# Nanobody substitutions against a Paenibacillus DUF6188 family protein

The site on this DUF6188 family protein from Paenibacillus mixes acidic, amide and hydrophobic side chains across several strands and loops. A binder has to cover the nonpolar surface while compensating the polar groups that it takes away from water. All structures and binding effects described here are inferred by computation, and none is measured.

Target sequence: MQRNTSNINFVSVIGQKVNEINRMYPILILDDGHLTIECPWRLRKGNRVIVGQPETKIEDKKDKAFLEFEEALVGNTIKDIIHYEDISDLSVAFDGDVYLDLFHDSSWYEGWQLQGPGSFFVVSTPGGGYSHWKED

Starting nanobody (VHH) sequence: QVKLEESGGGLVQAGGSLRLSCAASGRIFKIFDMGWFRQTPGKERELVAAIERISGRTHYADSVKGRFTISRDNAKSTVYLQMNSLKPEDTAVYYCAAILNLGRPIYWGPGTQVTVSS

Backbone model:
């Protein structure tokens, strides 16, 4: 069964390269934008989970977890983005069969923010909705 | 690496002027709003001025309105704070900051000292 995707046009974000990662949330710093992650996430290669958010919560594992995350993503390019509008899960495909899945999980907090060129901005809102700005 | 670097601080007499500059990585400048915060010993950093990345809309703390002007030079990836009619209470370390959407500062420069003598 296929989930409903939103009408958001991600074409301006597709092709962006990840230049560096701030581990705080984490934040992916793109060529012209960012992806800020304040919700559960997993990084996949094909069907295999490489690393997920739980590993970053364990003191003696977090550095290795972030190194794996950075190694897969820094220098990599966004190939596609799927926003599931029912609860605002986000799936970001990169080159090399790499996927970053984000799961909105809060009734109180934002889950993720995606900024692109110009005024492009999408945020997953408390409860699983979203807000989208684009001014031409 | 993200870099913000302030310059232009120093000692100035009350009533004088200073202009602070903050050189930012070009990517930071494109991605984030920019602002100036200041901190005196024993107090938390407070917003002085901010400028939005797309609209150029400016915001000021009440204590500096009419005296300070924030501006940006996109070609040089630099944000400025022009400080006029300086008062001893303006004495602080001034920090340049990159501000995430929804108003959260996330990158900071190392700071520059401004000292206003009476």
């Amino acid at each position: 069964m296929q989930r409903n995707t939103s009408n958001i046009n991600f074409v301006s974000v597709i092709g962006q390269k990840v230049n560096e990662i701030n581990r705080m949330y984490p934040i992916l710093i793109l060529d012209d934008g960012h992806l800020t992650i304040e919700c559960p996430w997993r990084l996949r290669k094909g069907n295999r989970v490489i690393v997920g958010q739980p590993e970053t919560k364990i003191e003696d594992k977090k550095d290795k977890a972030f190194l794996e995350f950075e190694e897969a993503l820094v220098g990599n390019t966004i190939k596609d983005i799927i926003h599931y509008e029912d609860i605002s899960d986000l799936s970001v495909a990169f080159d090399g069969d790499v996927y970053l899945d984000l799961f909105h999980d809060s009734s109180w907090y934002e889950g993720w923010q995606l900024q692109g060129p110009g005024s492009f901005f999408v945020v997953s809102t408390p409860g699983g909705g979203y807000s989208h700005w684009k001014e031409d | 690496q993200v870099k913000l670097e302030e310059s232009g601080g120093g000692l100035v007499q009350a009533g004088g002027s200073l202009r602070l500059s903050c050189a930012a990585s070009g990517r930071i400048f494109k991605i984030f709003d920019m602002g100036w915060f200041r901190q005196t010993p024993g107090k938390e950093r407070e917003l002085v001025a901010a400028i939005e990345r797309i609209s150029g809309r400016t915001h000021y703390a009440d204590s500096v309105k009419g005296r300070f002007t924030i501006s940006r030079d996109n070609a040089k990836s630099t944000v400025y704070l022009q400080m006029n009619s300086l008062k001893p209470e303006d004495t602080a370390v001034y920090y340049c900051a990159a501000i995430l959407n929804l108003g959260r500062p996330i990158y900071w420069g190392p700071g520059t000292q401004v000292t206003v003598s009476s």

Numbering runs sequentially along each chain and follows no antibody scheme. Each variant is made from and compared with the current lead, which is initially the starting nanobody. Residues belong to the binder unless identified as the target's.

1. With p.Ile54Arg, p.Leu102Val and p.Arg104Ile, predicted binding is much weaker. In the current lead, CDR2 Ile54 rests against target Gly118, while in CDR3 Leu102 contacts target Glu110 and Arg104 forms a salt bridge with target Glu38. The variant has no reliable placement. Losing the charge pair is a plausible cause, but the three substitutions cannot be separated here.

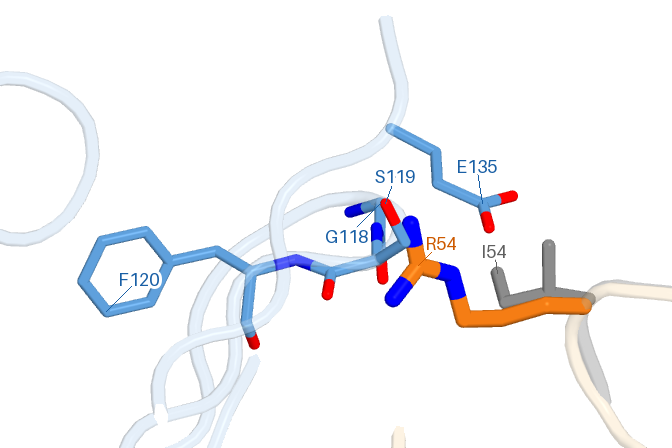
The p.Ile54Arg substitution overlaid on the earlier pose near target Gly118, Ser119 and Phe120, with the old side chain gray, the new one orange and target residues blue. Only one of the repeated predictions is pictured each time, with dashes for its possible hydrogen bonds; the text counts only contacts that most of the models share.

2. The predicted effect of p.Ile31Glu is strongly negative. Ile31 in CDR1 lies against target Asp32, Gly33 and His34, and its backbone hydrogen-bonds to target Gln115. No dependable pose emerges for the variant, perhaps because glutamate replaces nonpolar surface with a negative charge beside an acidic loop.

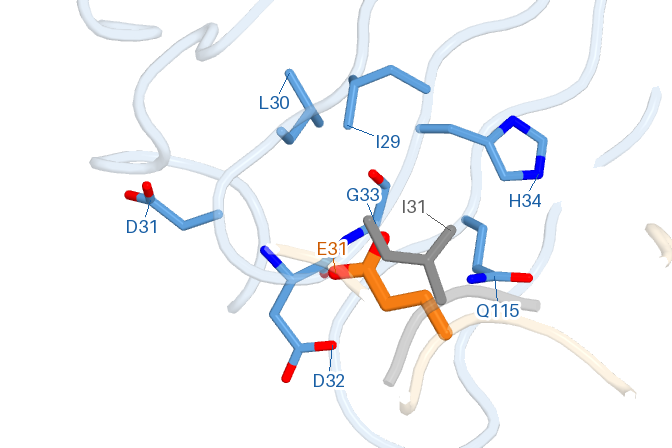
The p.Ile31Glu substitution overlaid on the earlier pose near target Asp32, Gly33, His34 and Gln115.

3. A variant combining p.Ile31His, p.Leu100Thr and p.Tyr107His is predicted to bind far worse. Besides the CDR1 contact just described, it alters CDR3 Leu100, which touches target His34, and Tyr107, which packs against and hydrogen-bonds to target Asn22. All three replacements are more polar, which may weaken packing, but their contacts cannot be modelled confidently.

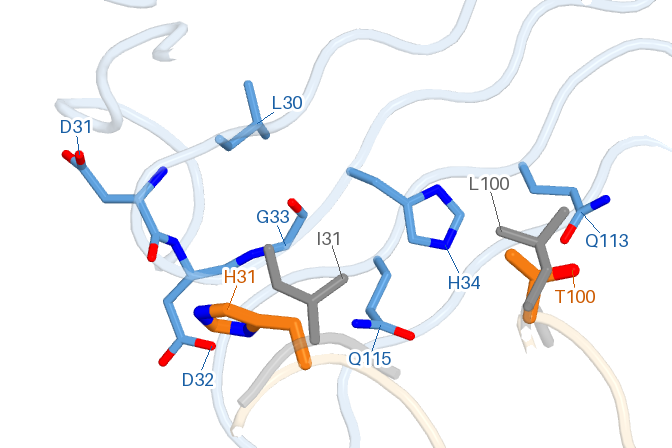
The p.Ile31His and p.Leu100Thr substitutions overlaid on the earlier pose near target Asp32, His34 and Gln115.

4. Together, p.Phe32Tyr, p.Asn101Asp and p.Arg104Trp are predicted to destabilize the complex greatly. In the current lead, CDR1 Phe32 meets target Ile29, and CDR3 Asn101 hydrogen-bonds to target His34 and Gln115 while touching target Phe121. Tryptophan cannot reproduce the Arg104 salt bridge, but the variant's pose is uncertain and no single substitution can be blamed.

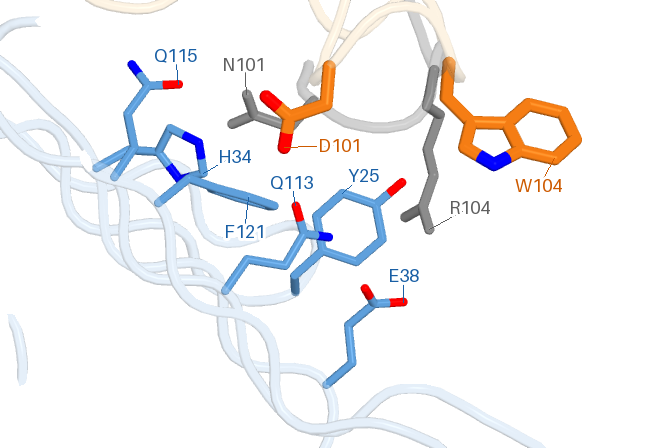
The p.Asn101Asp and p.Arg104Trp substitutions overlaid on the earlier pose near target His34, Glu38 and Gln115.

5. For p.Leu100Glu, predicted binding is far weaker. Leucine offers a nonpolar surface to target His34, and the glutamate variant finds no convincing pose. The cost of removing water from a carboxylate at the interface is a possible explanation.

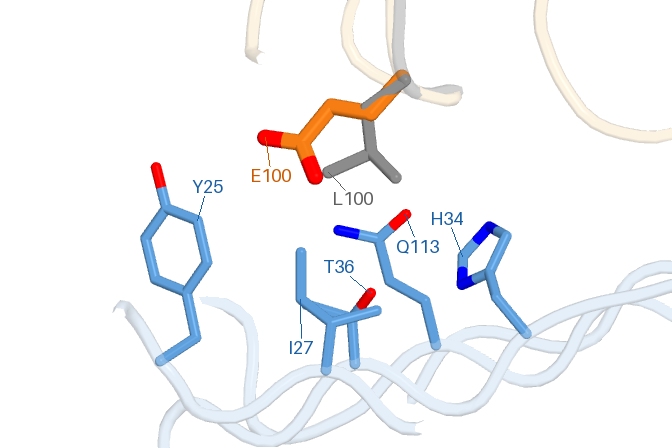
The p.Leu100Glu substitution overlaid on the earlier pose near target Tyr25, Ile27 and His34.

6. The combination of p.Glu52Asp, p.Ile54Gly and p.Asn101Gly has a negative predicted effect. Position 52 in CDR2 makes no persistent target contact with either side chain. Gly54 loses the contact with target Gly118, and Gly101 gives up the asparagine's hydrogen bonds, only grazing target Gln113 and Phe121. Elsewhere, Ile31 and Arg53 lose their hydrogen bonds to target Gln115, and Phe32 leaves target Ile29. The glycines may loosen the loops that position these residues.

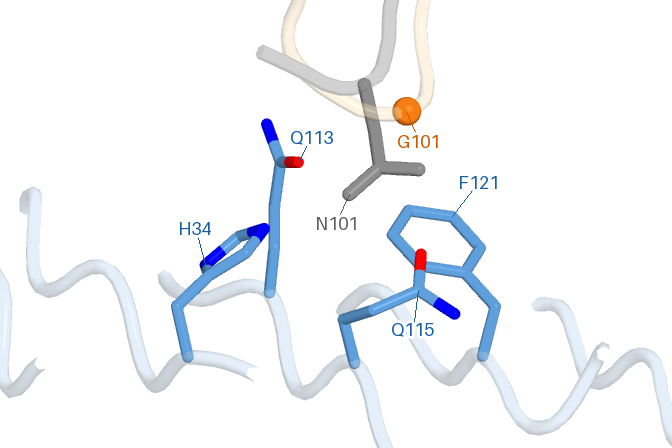
The p.Asn101Gly substitution with target His34, Gln113, Gln115 and Phe121.

7. On its own, p.Glu52Asp is predicted to stabilize the complex, and this variant becomes the current lead. The shorter side chain still has no lasting contact with the target. Framework Lys3 gains a salt bridge to target Glu20, while Gln1 loses its backbone hydrogen bond to that residue and Tyr107 disengages from target Asn22. The effect seems indirect, since local contacts do not explain it. It also points to one or both glycines as the liability in variant 6.

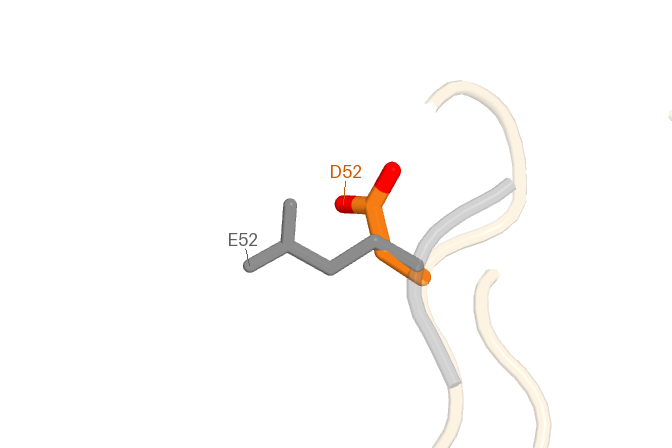
The p.Glu52Asp substitution, with no target residue close enough to be drawn.

8. Adding p.Lys30Arg, p.Ile54Leu and p.Gly103Tyr makes predicted binding stronger, and all three enter the current lead. In CDR1, Arg30 keeps the lysine's salt bridge to target Asp32 and adds a hydrogen bond to the backbone of target Asp31, consistent with guanidinium's ability to reach several acceptors. Leu54 contacts target Ser119 instead of Gly118. Tyr103 in CDR3, like the glycine before it, has no stable target partner, and Asn101 loses its hydrogen bond to target Gln115. The share of each substitution in the gain is unknown.

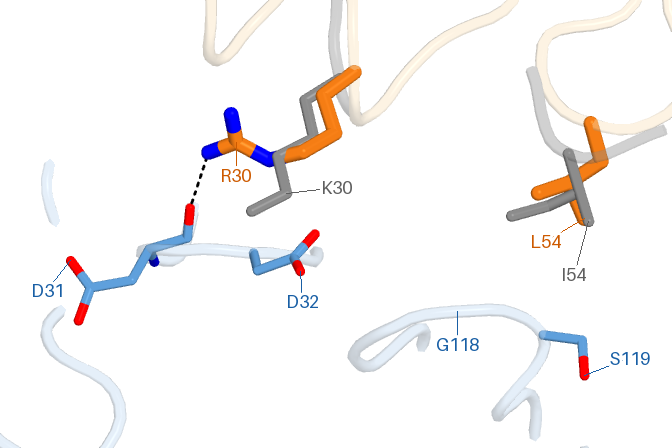
The p.Lys30Arg and p.Ile54Leu substitutions with target Asp31, Asp32, Gly118 and Ser119.

9. The predicted effect of p.Asn101Asp is positive, and it joins the current lead. By this stage Asn101 hydrogen-bonds to target Gln113, whereas Asp101 holds no consistent contact. The contacts do not account for the gain, though a change in loop conformation is conceivable. This substitution is also part of variant 4, so a combination's outcome can be a poor guide to its individual members.

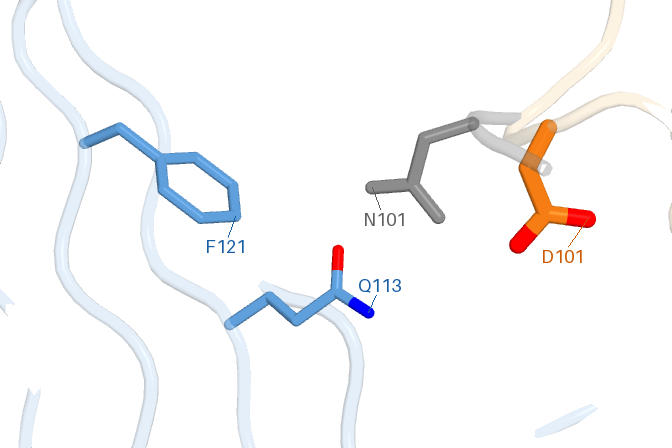
The p.Asn101Asp substitution with target Gln113 and Phe121.

10. Applied to the updated lead, p.Ile31Glu is predicted to destabilize the complex severely. The isoleucine being replaced still lies against target Gly33 and His34, with its backbone bonded to target Gln115. As in variant 2, the glutamate version cannot be placed reliably. The agreement across two backgrounds suggests a local mismatch with the acidic loop.

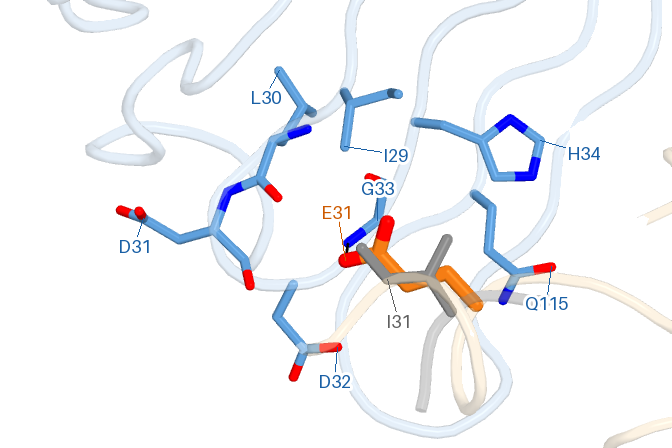
The p.Ile31Glu substitution with target Asp31, Asp32, Gly33, His34 and Gln115.

11. With p.Arg30Leu, p.Arg104Asn and p.Tyr107Met, the nanobody is predicted to bind much worse. Each original side chain engages an acid: Arg30 pairs with target Asp32, Arg104 with target Glu38, and Tyr107 now hydrogen-bonds to target Glu20. The replacements remove both positive charges and the hydroxyl, which may together explain why no trustworthy pose results.

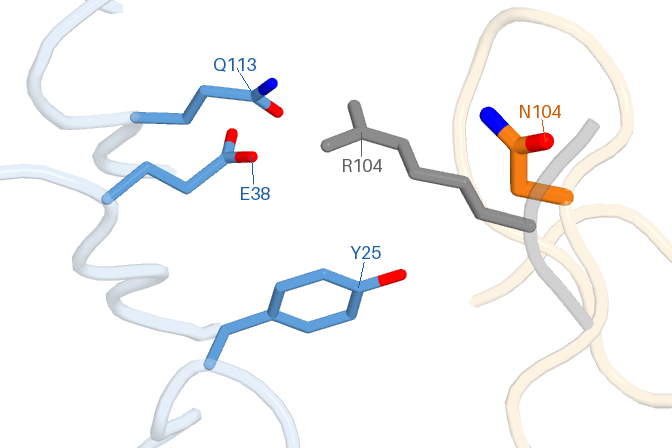
The p.Arg104Asn substitution overlaid on the earlier pose near target Tyr25, Glu38 and Gln113.

12. The single substitution p.Arg104Ile has a large negative predicted effect. Isoleucine preserves the arginine's packing against target Tyr25 but cannot pair with target Glu38. Phe32 also loses contact with target His34, and Ile106 loses its backbone hydrogen bond to target Asn22. Packing alone therefore seems insufficient at position 104, a reading consistent with variants 1, 4 and 11, which all remove this charge.

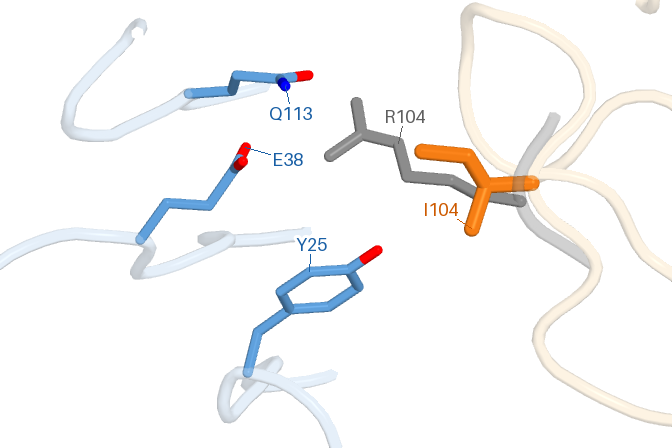
The p.Arg104Ile substitution with target Tyr25, Glu38 and Gln113.

13. Predicted binding with p.Ile106Gly is much weaker. Ile106 in CDR3 sits against target Ile27 while its backbone bonds to target Asn22. The variant's pose is unresolved. Glycine could in principle make the same hydrogen bond, so lost packing or added flexibility is the likelier cause.

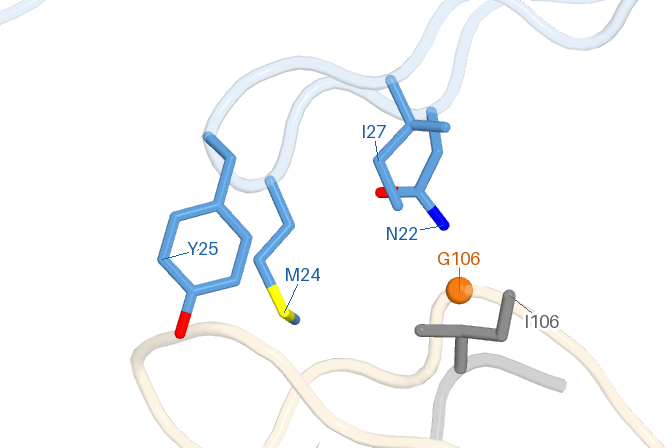
The p.Ile106Gly substitution with target Asn22, Met24, Tyr25 and Ile27.

14. With p.Ile106Val, predicted binding is essentially unchanged, and the current lead keeps isoleucine. Valine maintains both the backbone hydrogen bond to target Asn22 and the contact with target Ile27. Set beside the glycine result, this suggests that a β-branched nonpolar side chain suffices and that isoleucine's extra carbon adds little.

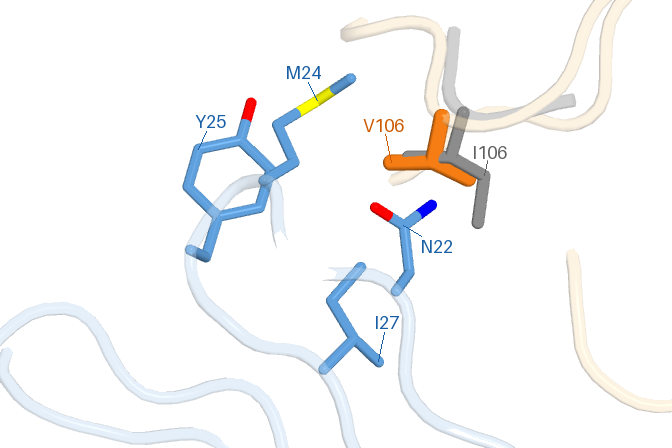
The p.Ile106Val substitution with target Asn22, Met24, Tyr25 and Ile27.

15. The p.Arg53Leu variant is predicted to bind far worse. Arg53 in CDR2 lies along target Gln115 and hydrogen-bonds both to it and to the backbone of target Gly118. Leucine is shorter and has no side-chain donors, which may be why the variant lacks a well-defined pose.

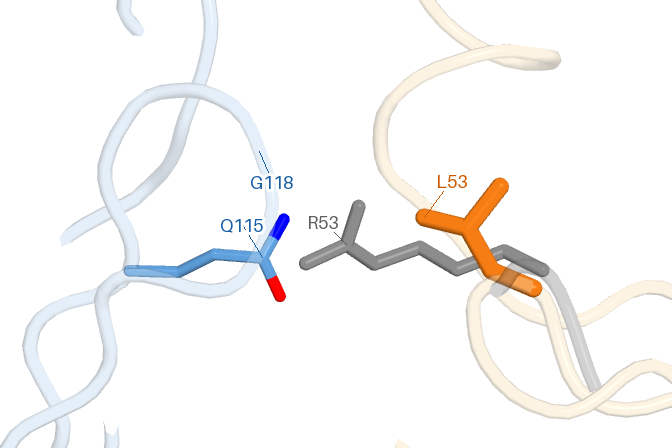
The p.Arg53Leu substitution overlaid on the earlier pose near target Gln115 and Gly118.

16. Combining p.Arg27His, p.Arg53Leu and p.Leu100Phe gives a strongly negative predicted effect. In the current lead, CDR1 Arg27 lies against target Asn19 and Ile29 and hydrogen-bonds to target Asn19 and the backbone of target Asp31, while Leu100 now meets target Tyr25. The variant's contacts are uncertain. Because p.Arg53Leu alone causes a large predicted loss, this result says little about the other two substitutions.

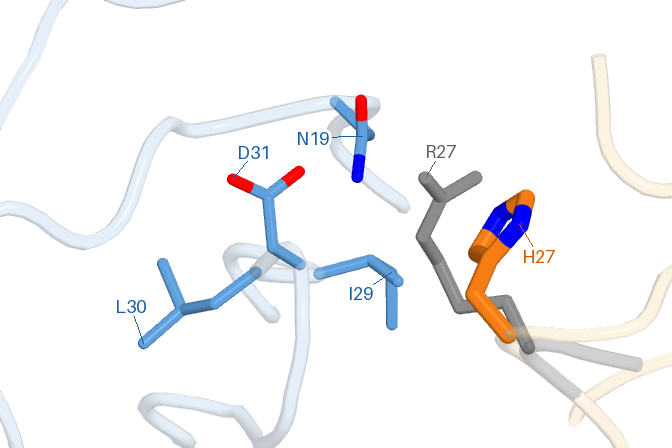
The p.Arg27His substitution with target Asn19, Ile29, Leu30 and Asp31.

The best design overall is variant 9, which carries p.Lys30Arg, p.Glu52Asp, p.Ile54Leu, p.Asn101Asp and p.Gly103Tyr. It is predicted to bind far better than the starting nanobody, and its interface is modelled with confidence.

Final sequence: QVKLEESGGGLVQAGGSLRLSCAASGRIFRIFDMGWFRQTPGKERELVAAIDRLSGRTHYADSVKGRFTISRDNAKSTVYLQMNSLKPEDTAVYYCAAILDLYRPIYWGPGTQVTVSS

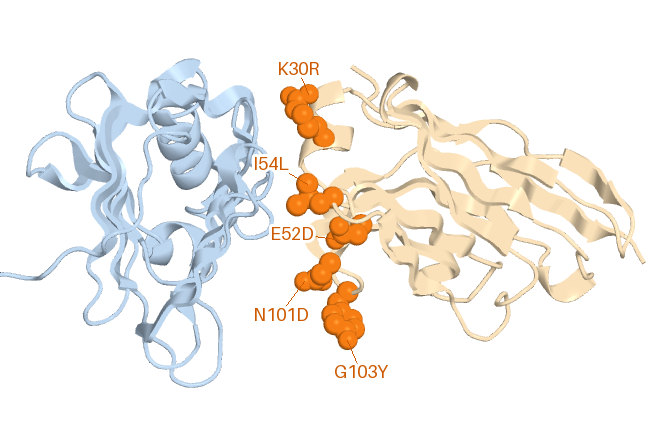
The whole final complex, with the target pale blue, the binder pale orange and the side chains that differ from the start as orange spheres.

Against this target, the predictions favor positive charges and hydrogen-bond donors facing the acidic and amide groups. Single substitutions give the clearest support to Arg104, paired with target Glu38, and Arg53, bonded to target Gln115 and Gly118. Arg27 and Arg30 at the target's Asp31–Asp32 loop, and Lys3 and Tyr107 at target Glu20, fit the same pattern without being tested individually.

The predictions also favor nonpolar side chains between these polar contacts: isoleucine at 31, leucine at 100 and isoleucine or valine at 106, with Phe32 covering target Ile29 and His34. Aspartate is preferred at 52 and 101 despite lacking persistent contacts, while Arg30, Leu54 and Tyr103 are supported only as a group. The changes to avoid, on these predictions, are glutamate at 31 or 100, glycine at 106, and uncharged replacements for the arginines at 53 and 104.